Engineer: What is the target?

Analyst: It is a protein from a Clostridiaceae bacterium containing an RNA polymerase sigma-70 region 2 domain, and our sequence may be just one domain of it.

Engineer: The target sequence is: MNDYERELIKSARNGNVAAYEELIKPHQSRIYSFMFSKCGNEFEASQLTQEVFVKVFESLVSKRVSSSLICYIYRCANEISQQTGCISKEKVLIANM

The starting design, a 93-residue minibinder, is: SKELEKDVELLQKMIKTAKTQTGLQYIVILLRKAIVKQLLIEPSEEMEKIIEDFKKTKEKVEKVKTKEDVEEAAKELAEIIERLLKVVRESNN

Predicted complex (target, then binder):
Amino acid sequence: MNDYERELIKSARNGNVAAYEELIKPHQSRIYSFMFSKCGNEFEASQLTQEVFVKVFESLVSKRVSSSLICYIYRCANEISQQTGCISKEKVLIANM
Amino acid sequence: SKELEKDVELLQKMIKTAKTQTGLQYIVILLRKAIVKQLLIEPSEEMEKIIEDFKKTKEKVEKVKTKEDVEEAAKELAEIIERLLKVVRESNN
């Protein structure tokens, strides 16, 4: 991990959204592909991917991520894919309300 | 609760740094969680108005295309966050 990534992590932990986006950018397509392989639906894969990165951000700002951010991202992805699988549009609408 | 108050204060700080649709979407999801938490603590007419405005602004975030769109939506989210913070603080007293 280089000094730039270290500063991005520090800034994101303090709630900087732009820093967080830059930090997770290399992982977005891989997490999307993982979710798509689980549900086979573009809309649901997009929603599950977003759920992963929101959970990661929430955990990061609450100081619950103490070690490898990358390992935590993939742990969250695995957990979310197992709990929900493919989710109905009704469940998505309720969760977004 | 005091924990929720801190969460909403953090959202108020975070919205100032959101520069893209994706960043705004993160704020929208986190704000929804805070709104639901406060609604479960103390429902009110102001909370109903906050929810209505949140739904409209959420739709606007989904349609963001330009830097100007981002700035407009961010301003609306900041206003909703501020209103929610006031409600949360009053509820804590």
């Amino acid at each position: 991990m280089n000094d730039y990534e270290r500063e991005l992590i520090k800034s994101a932990r303090n709630g900087n959204v732009a820093a967080y986006e830059e930090l997770i950018k290399p992982h977005q397509s891989r997490i999307y592909s993982f979710m798509f392989s689980k549900c086979g639906n573009e809309f649901e894969a997009s929603q599950l991917t977003q759920e992963v990165f929101v959970k990661v951000f929430e955990s990061l700002v609450s100081k619950r991520v103490s070690s490898s951010l990358i390992c935590y991202i993939y742990r969250c992805a695995n957990e979310i894919s197992q709990q929900t699988g493919c989710i109905s549009k009704e469940k998505v609408l309720i969760a977004n309300m | 609760s005091k924990e929720l108050e801190k969460d909403v204060e953090l959202l108020q700080k975070m919205i100032k740094t959101a520069k893209t649709q994706t960043g705004l979407q993160y704020i929208v999801i986190l704000l929804r969680k805070a709104i639901v938490k406060q609604l479960l603590i103390e429902p009110s007419e102001e909370m109903e108005k906050i929810i209505e405005d949140f739904k409209k602004t959420k739709e606007k975030v989904e349609k963001v295309k330009t830097k100007e769109d981002v700035e407009e939506a961010a301003k609306e989210l900041a206003e909703i966050i501020e209103r929610l913070l006031k409600v949360v603080r009053e509820s804590n007293n």

Where is the site?

Analyst: It is mostly helical, spanning target residues Arg13 to Gln28, with a short loop at Gly15 and Asn16, and Gln50 to Val61. All the structures and outcomes here are computed, not measured. Each variant is compared with the reference, the best design so far.

Engineer: Binder Gln25 grazes target Gln50, and binder Ile29 rests against target Gln50 and Val54. Would Q25M+I29R strengthen the binder's grip?

Analyst: No, predicted binding stays roughly where it was. Met25 still only grazes target Gln50. Arg29 keeps isoleucine's contacts and hydrogen-bonds to target Gln47 and Gln50. Such bonds may gain little because water already satisfies surface glutamines.

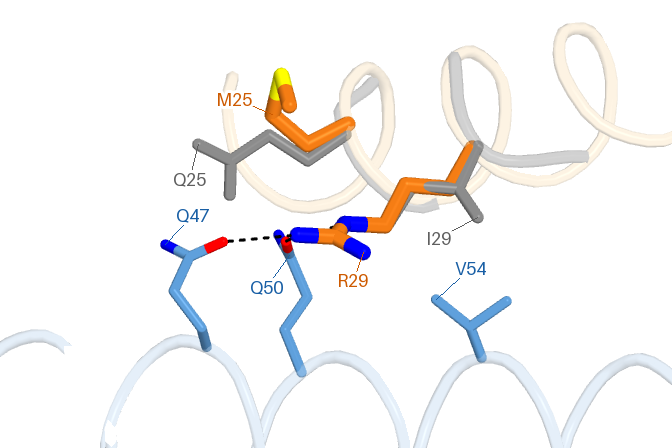
Q25M and I29R near target Gln47, Gln50 and Val54, with old side chains gray, new ones orange and target residues blue. In every panel, a dashed line is a polar contact in that particular model; the description keeps to bonds found in a majority of the models.

Engineer: Binder Ala18 brushes target Val17, while binder Arg32 and Lys55 lie against target Met97. Is A18E+R32M+K55L harmful or helpful?

Analyst: Very harmful, the prediction suggests. No reliable bound arrangement emerges, so there are no new contacts to read, and none of the substitutions can be singled out.

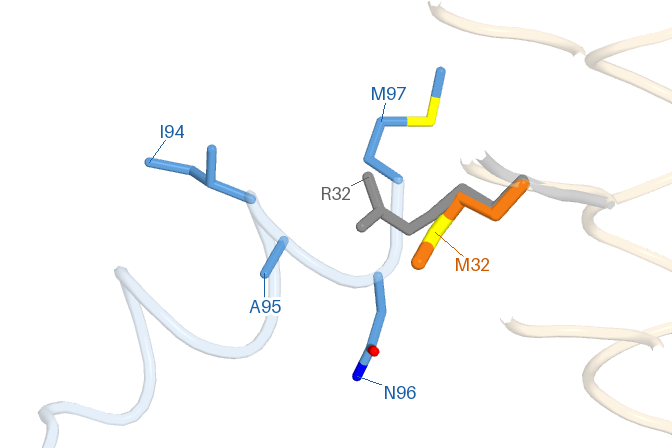
R32M, laid onto the reference's pose, beside target Ile94 to Met97.

Engineer: Binder Thr22 sits against target Glu21, and binder Ile27 against target Val17. Might T22N+I27T be expected to bind more poorly?

Analyst: No, binding should be similar. Both contacts fade to light touches, but binder Thr17 gains a hydrogen bond to the target's Gly15 backbone, and binder Leu30 reaches target Phe57. Losses and gains may cancel.

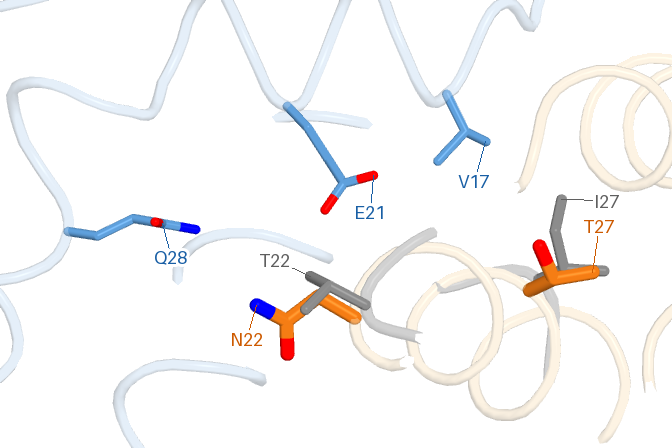
T22N and I27T with target Val17, Glu21 and Gln28.

Engineer: Binder Thr17 meets target Asn16 and hydrogen-bonds to the backbone of target Val17. Binder Lys19 has no lasting contact. Would T17H+K19Y tighten the grip?

Analyst: No, it is predicted to weaken it, and the binder's placement becomes uncertain. A histidine ring may be unable to reproduce threonine's close hydrogen bond, though the tyrosine could also be responsible.

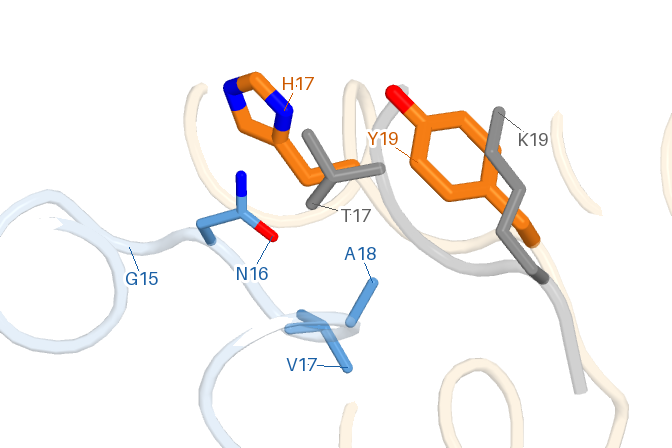
T17H and K19Y near target Gly15 to Ala18.

Engineer: Binder Gly23, in the second helix, lightly touches target Val17 and Glu21. Does G23L hurt or help?

Analyst: It hurts badly in the prediction, leaving no convincing complex. Glycine often sits where helices approach closely, and there is probably too little room for leucine's long, branched side chain.

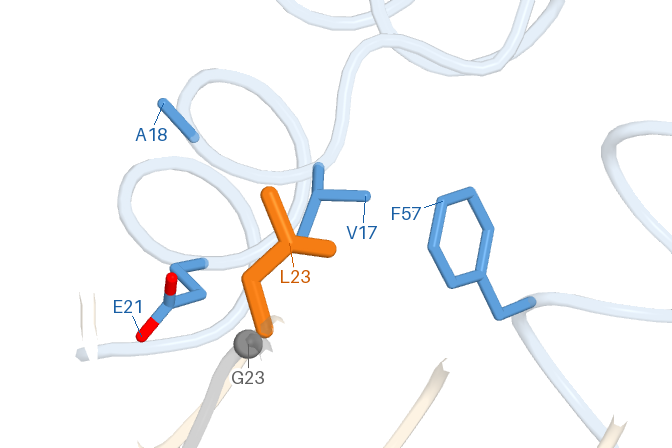
G23L, laid onto the reference's pose, with target Val17, Ala18, Glu21 and Phe57.

Engineer: Binder Leu10 contacts target Val61, while binder Ala18 and Ile51 just brush target Val17 and Met97, respectively. Might L10I+A18E+I51T bind more poorly?

Analyst: Yes, poorer binding is expected, with no dependable pose. Both variants containing A18E fare poorly, perhaps because it puts a charge beside the target's nonpolar Val17, but neither isolates it.

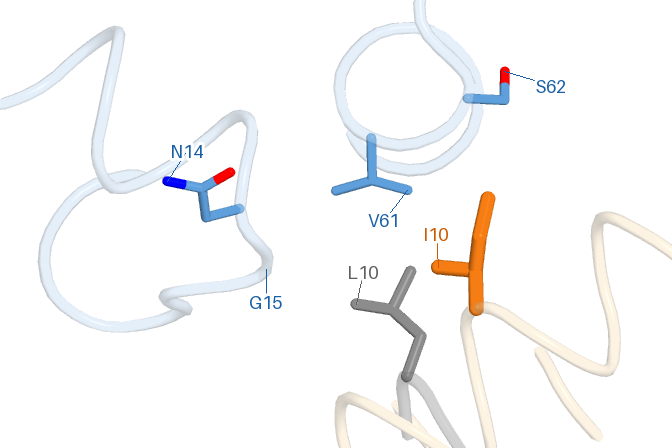
L10I with target Asn14, Gly15, Val61 and Ser62.

Engineer: Binder Lys33 forms a salt bridge with target Glu58, and binder Lys55 leans on target Met97. Would K33N+K55L strengthen binding?

Analyst: No, the predicted grip weakens, and the docking is uncertain. Asparagine is short and neutral, so it cannot keep the salt bridge. However, K55L also appears in an earlier variant that fares poorly, so either could be the cause.

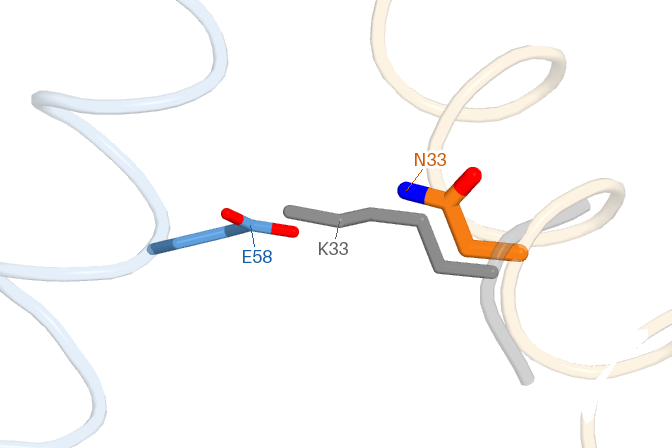
K33N beside target Glu58.

Engineer: Binder Arg32 lies against Met97, the target's last residue. Is R32K harmful or helpful?

Analyst: Neither, going by the prediction. Lys32 keeps that contact and adds target Ile94, including a hydrogen bond to its backbone. One long, positive side chain seems about as good as the other here.

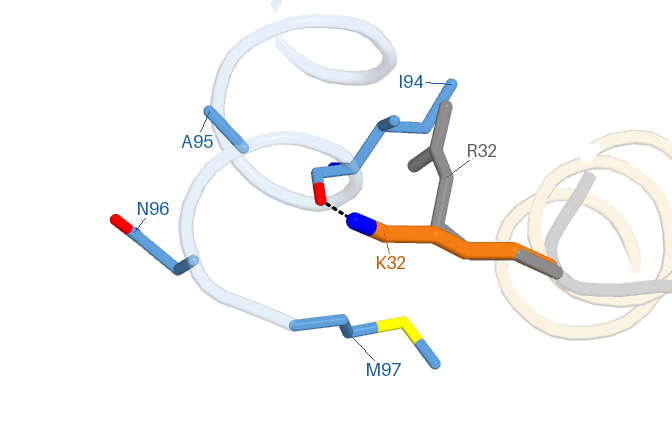
R32K with target Ile94 to Met97.

Engineer: Binder Ile15, in the first helix, makes no consistent contact with the target. Might I15V be expected to bind more poorly?

Analyst: No, it should bind better, and it becomes the reference. Val15 makes no consistent contact either, but binder Leu10 now reaches target Gly15 and Phe57, and binder Thr17 hydrogen-bonds to the Gly15 backbone. The smaller side chain may let the helix settle closer, though the contacts don't establish that.

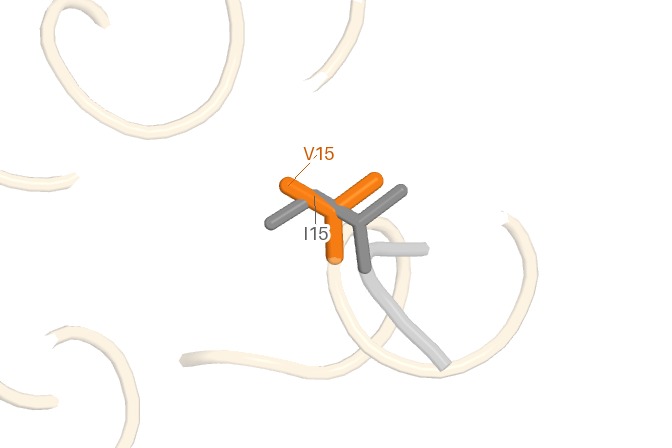
I15V, with no target residue close enough to be drawn.

Engineer: In this reference, binder Tyr26 nestles against target Tyr20, Ile24, Phe53 and Val54. Binder Arg32 meets target Ile94 and Met97, and binder Asp7 has no steady partner. Would D7K+Y26W+R32K strengthen the grip?

Analyst: Yes, predicted binding is much stronger, and all three carry forward into the new reference. Trp26 keeps tyrosine's partners and adds target Val17 and Glu21. Neither lysine holds a steady contact, and binder Gln25 loses a hydrogen bond to target Gln50. The larger ring probably fills this mostly hydrophobic patch better. R32K alone changes little in the earlier variant, but Y26W and D7K are not separated.

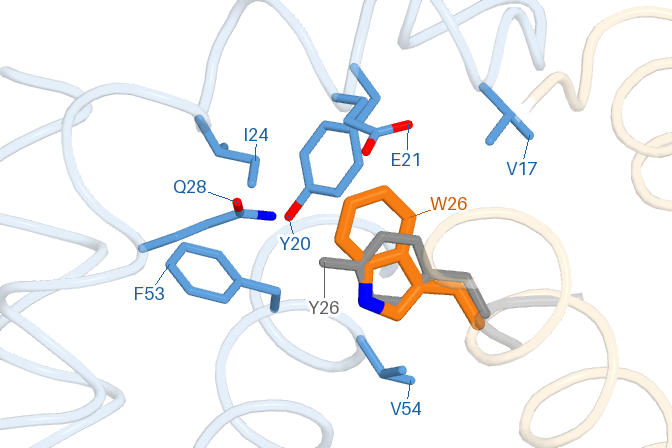
Y26W among target Val17, Tyr20, Glu21, Ile24, Gln28, Phe53 and Val54.

Engineer: Binder Leu30 fits against target Val54, Phe57 and Glu58. Is L30Y harmful or helpful?

Analyst: Strongly harmful, as modelled. Tyr30 hydrogen-bonds to target Glu58 but loses Phe57. Binder Lys33 loses its salt bridge to Glu58, although binder Lys7 gains one, and binder Met14 leaves target Gly15. The rigid ring probably disrupts a snug fit, which the new polar contacts cannot repay.

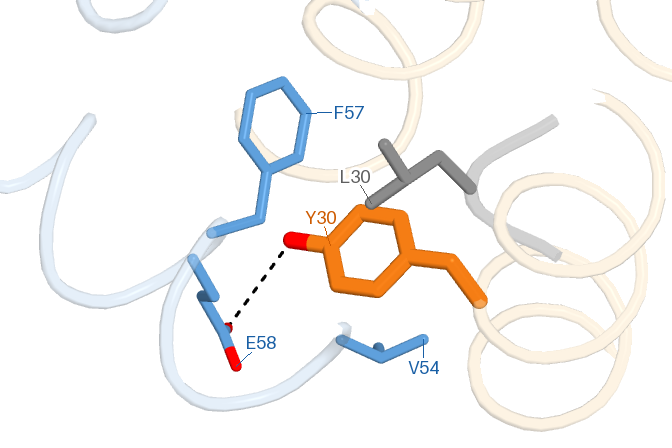
L30Y with target Val54, Phe57 and Glu58.

Engineer: Binder Lys13 skims target Asn14 and Gly15, and binder Ile29 still rests on target Gln50 and Val54. Might K13R+I29G bind more poorly?

Analyst: Yes, poorer binding is expected. Arg13 has no steady contact, and Gly29 only grazes target Val54. Binder Trp26 loses target Val17 and Val54, and binder Met14 loses Val17 too. Glycine removes contact surface and tends to loosen helices, so it is the likelier cause. The earlier arginine at binder position 29 may be tolerated because it retains that surface.

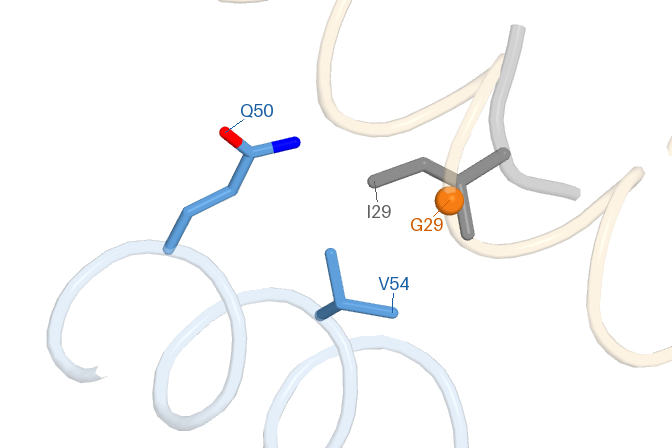
I29G beside target Gln50 and Val54.

Engineer: Binder Gly23 still skims target Val17 and Glu21, and binder Ile51 now has no stable contact. Would G23A+I51V strengthen the grip?

Analyst: Yes, it is predicted to, and this pair joins the reference. Ala23 sits against target Val17, while binder Ile27 gives up that contact and Val51 stays clear of the target. A methyl group plausibly fills a gap too small for leucine, and alanine favors helices more than glycine does. I51V may also contribute.

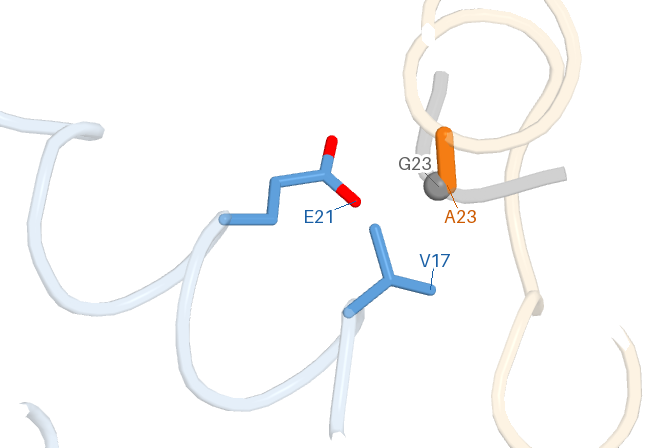
G23A with target Val17 and Glu21.

Engineer: Binder Leu10 touches target Gly15, Phe57 and Val61, and binder Lys13 skims target Asn14 and Gly15. Binder Thr17 meets target Asn16 and hydrogen-bonds to the target's backbone at Gly15 and Val17. Does L10N+K13F+T17I hurt or help?

Analyst: It is predicted to hurt severely, with no trustworthy pose. Asparagine makes a hydrophobic contact polar, isoleucine lacks threonine's hydroxyl, and phenylalanine adds bulk by the target's loop. Any of these could matter.

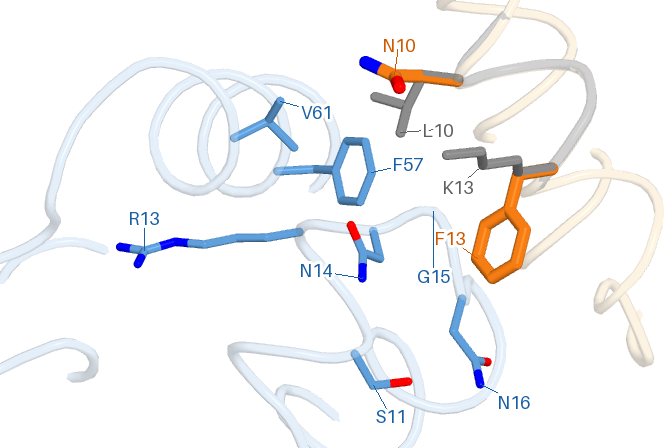
L10N and K13F, laid onto the reference's pose, with target Ser11, Arg13 to Asn16, Phe57 and Val61.

Engineer: Binder Thr17 holds that same loop, while binder Thr20 touches and hydrogen-bonds to target Glu21. Might T17E+T20V be expected to bind more poorly?

Analyst: Yes, far poorer binding is expected, and no clear complex emerges. Both hydroxyls are gone: valine cannot hydrogen-bond through its side chain, and glutamate is longer and charged. Every variant replacing binder Thr17 fares poorly, which suggests it matters, though it never changes alone.

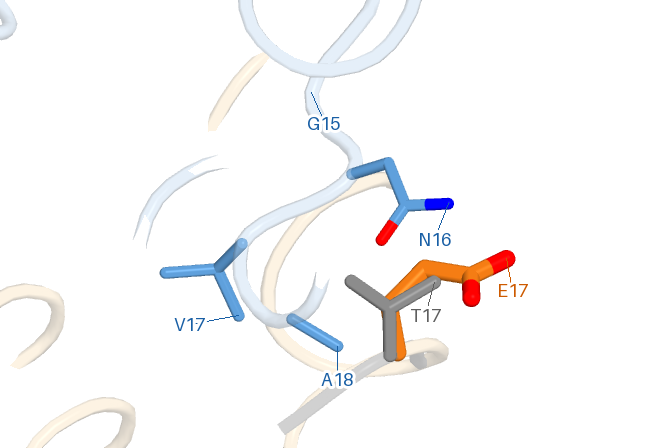
T17E, laid onto the reference's pose, with target Gly15 to Ala18.

Engineer: Binder Val36 contacts target Leu93 and Ile94, and binder Phe54 contacts target Met97. Would V36A+F54K strengthen the grip?

Analyst: Yes, predicted binding improves, making this the reference. Neither Ala36 nor Lys54 keeps a steady target contact, so the contacts don't explain the gain. They do suggest that holding the target's C-terminal end is unnecessary.

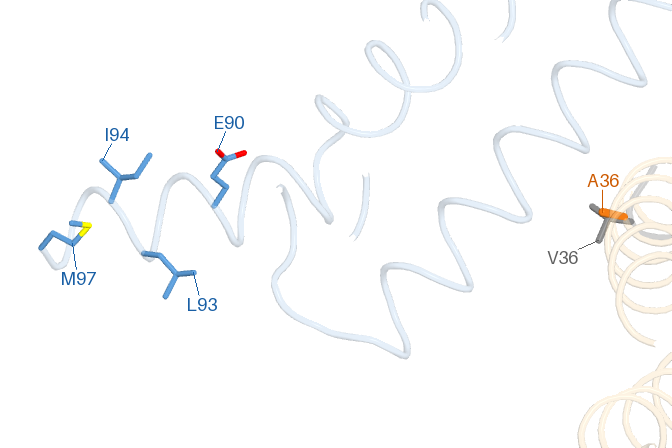
V36A with target Glu90, Leu93, Ile94 and Met97.

Engineer: Which design is best overall?

Analyst: That last variant, which carries D7K+I15V+G23A+Y26W+R32K+V36A+I51V+F54K. It is predicted to bind far better than the start, with a confidently modelled interface. Its sequence is: SKELEKKVELLQKMVKTAKTQTALQWIVILLKKAIAKQLLIEPSEEMEKIVEDKKKTKEKVEKVKTKEDVEEAAKELAEIIERLLKVVRESNN

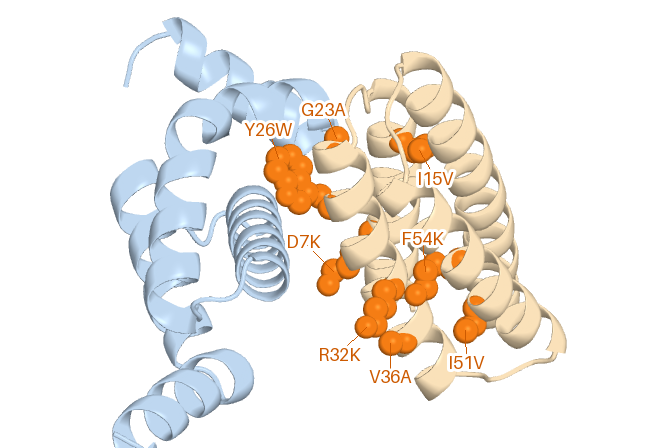
The final complex, with the target pale blue, the binder pale orange and side chains that differ from the start as orange spheres.

Engineer: So what does this target want from a binder?

Analyst: The predictions favor a closely fitted hydrophobic center. On the binder, that means a large aromatic, Trp26, against target Val17, Tyr20, Ile24, Phe53 and Val54, with Leu30 on target Val54 and Phe57, and Leu10 and Met14 also reaching Phe57. Binder position 23 suits a small residue such as alanine, position 29 a side chain big enough to reach target Val54, and position 15, off the interface, valine over isoleucine.

Around that center, they favor keeping binder Thr17 on the target loop's backbone, Thr20 on target Glu21 and Lys33 on target Glu58, although none is changed alone. They argue against leucine at binder position 23, tyrosine at 30 and probably glycine at 29. Extra surface hydrogen bonds and contacts with the target's C-terminal end bring no evident predicted benefit.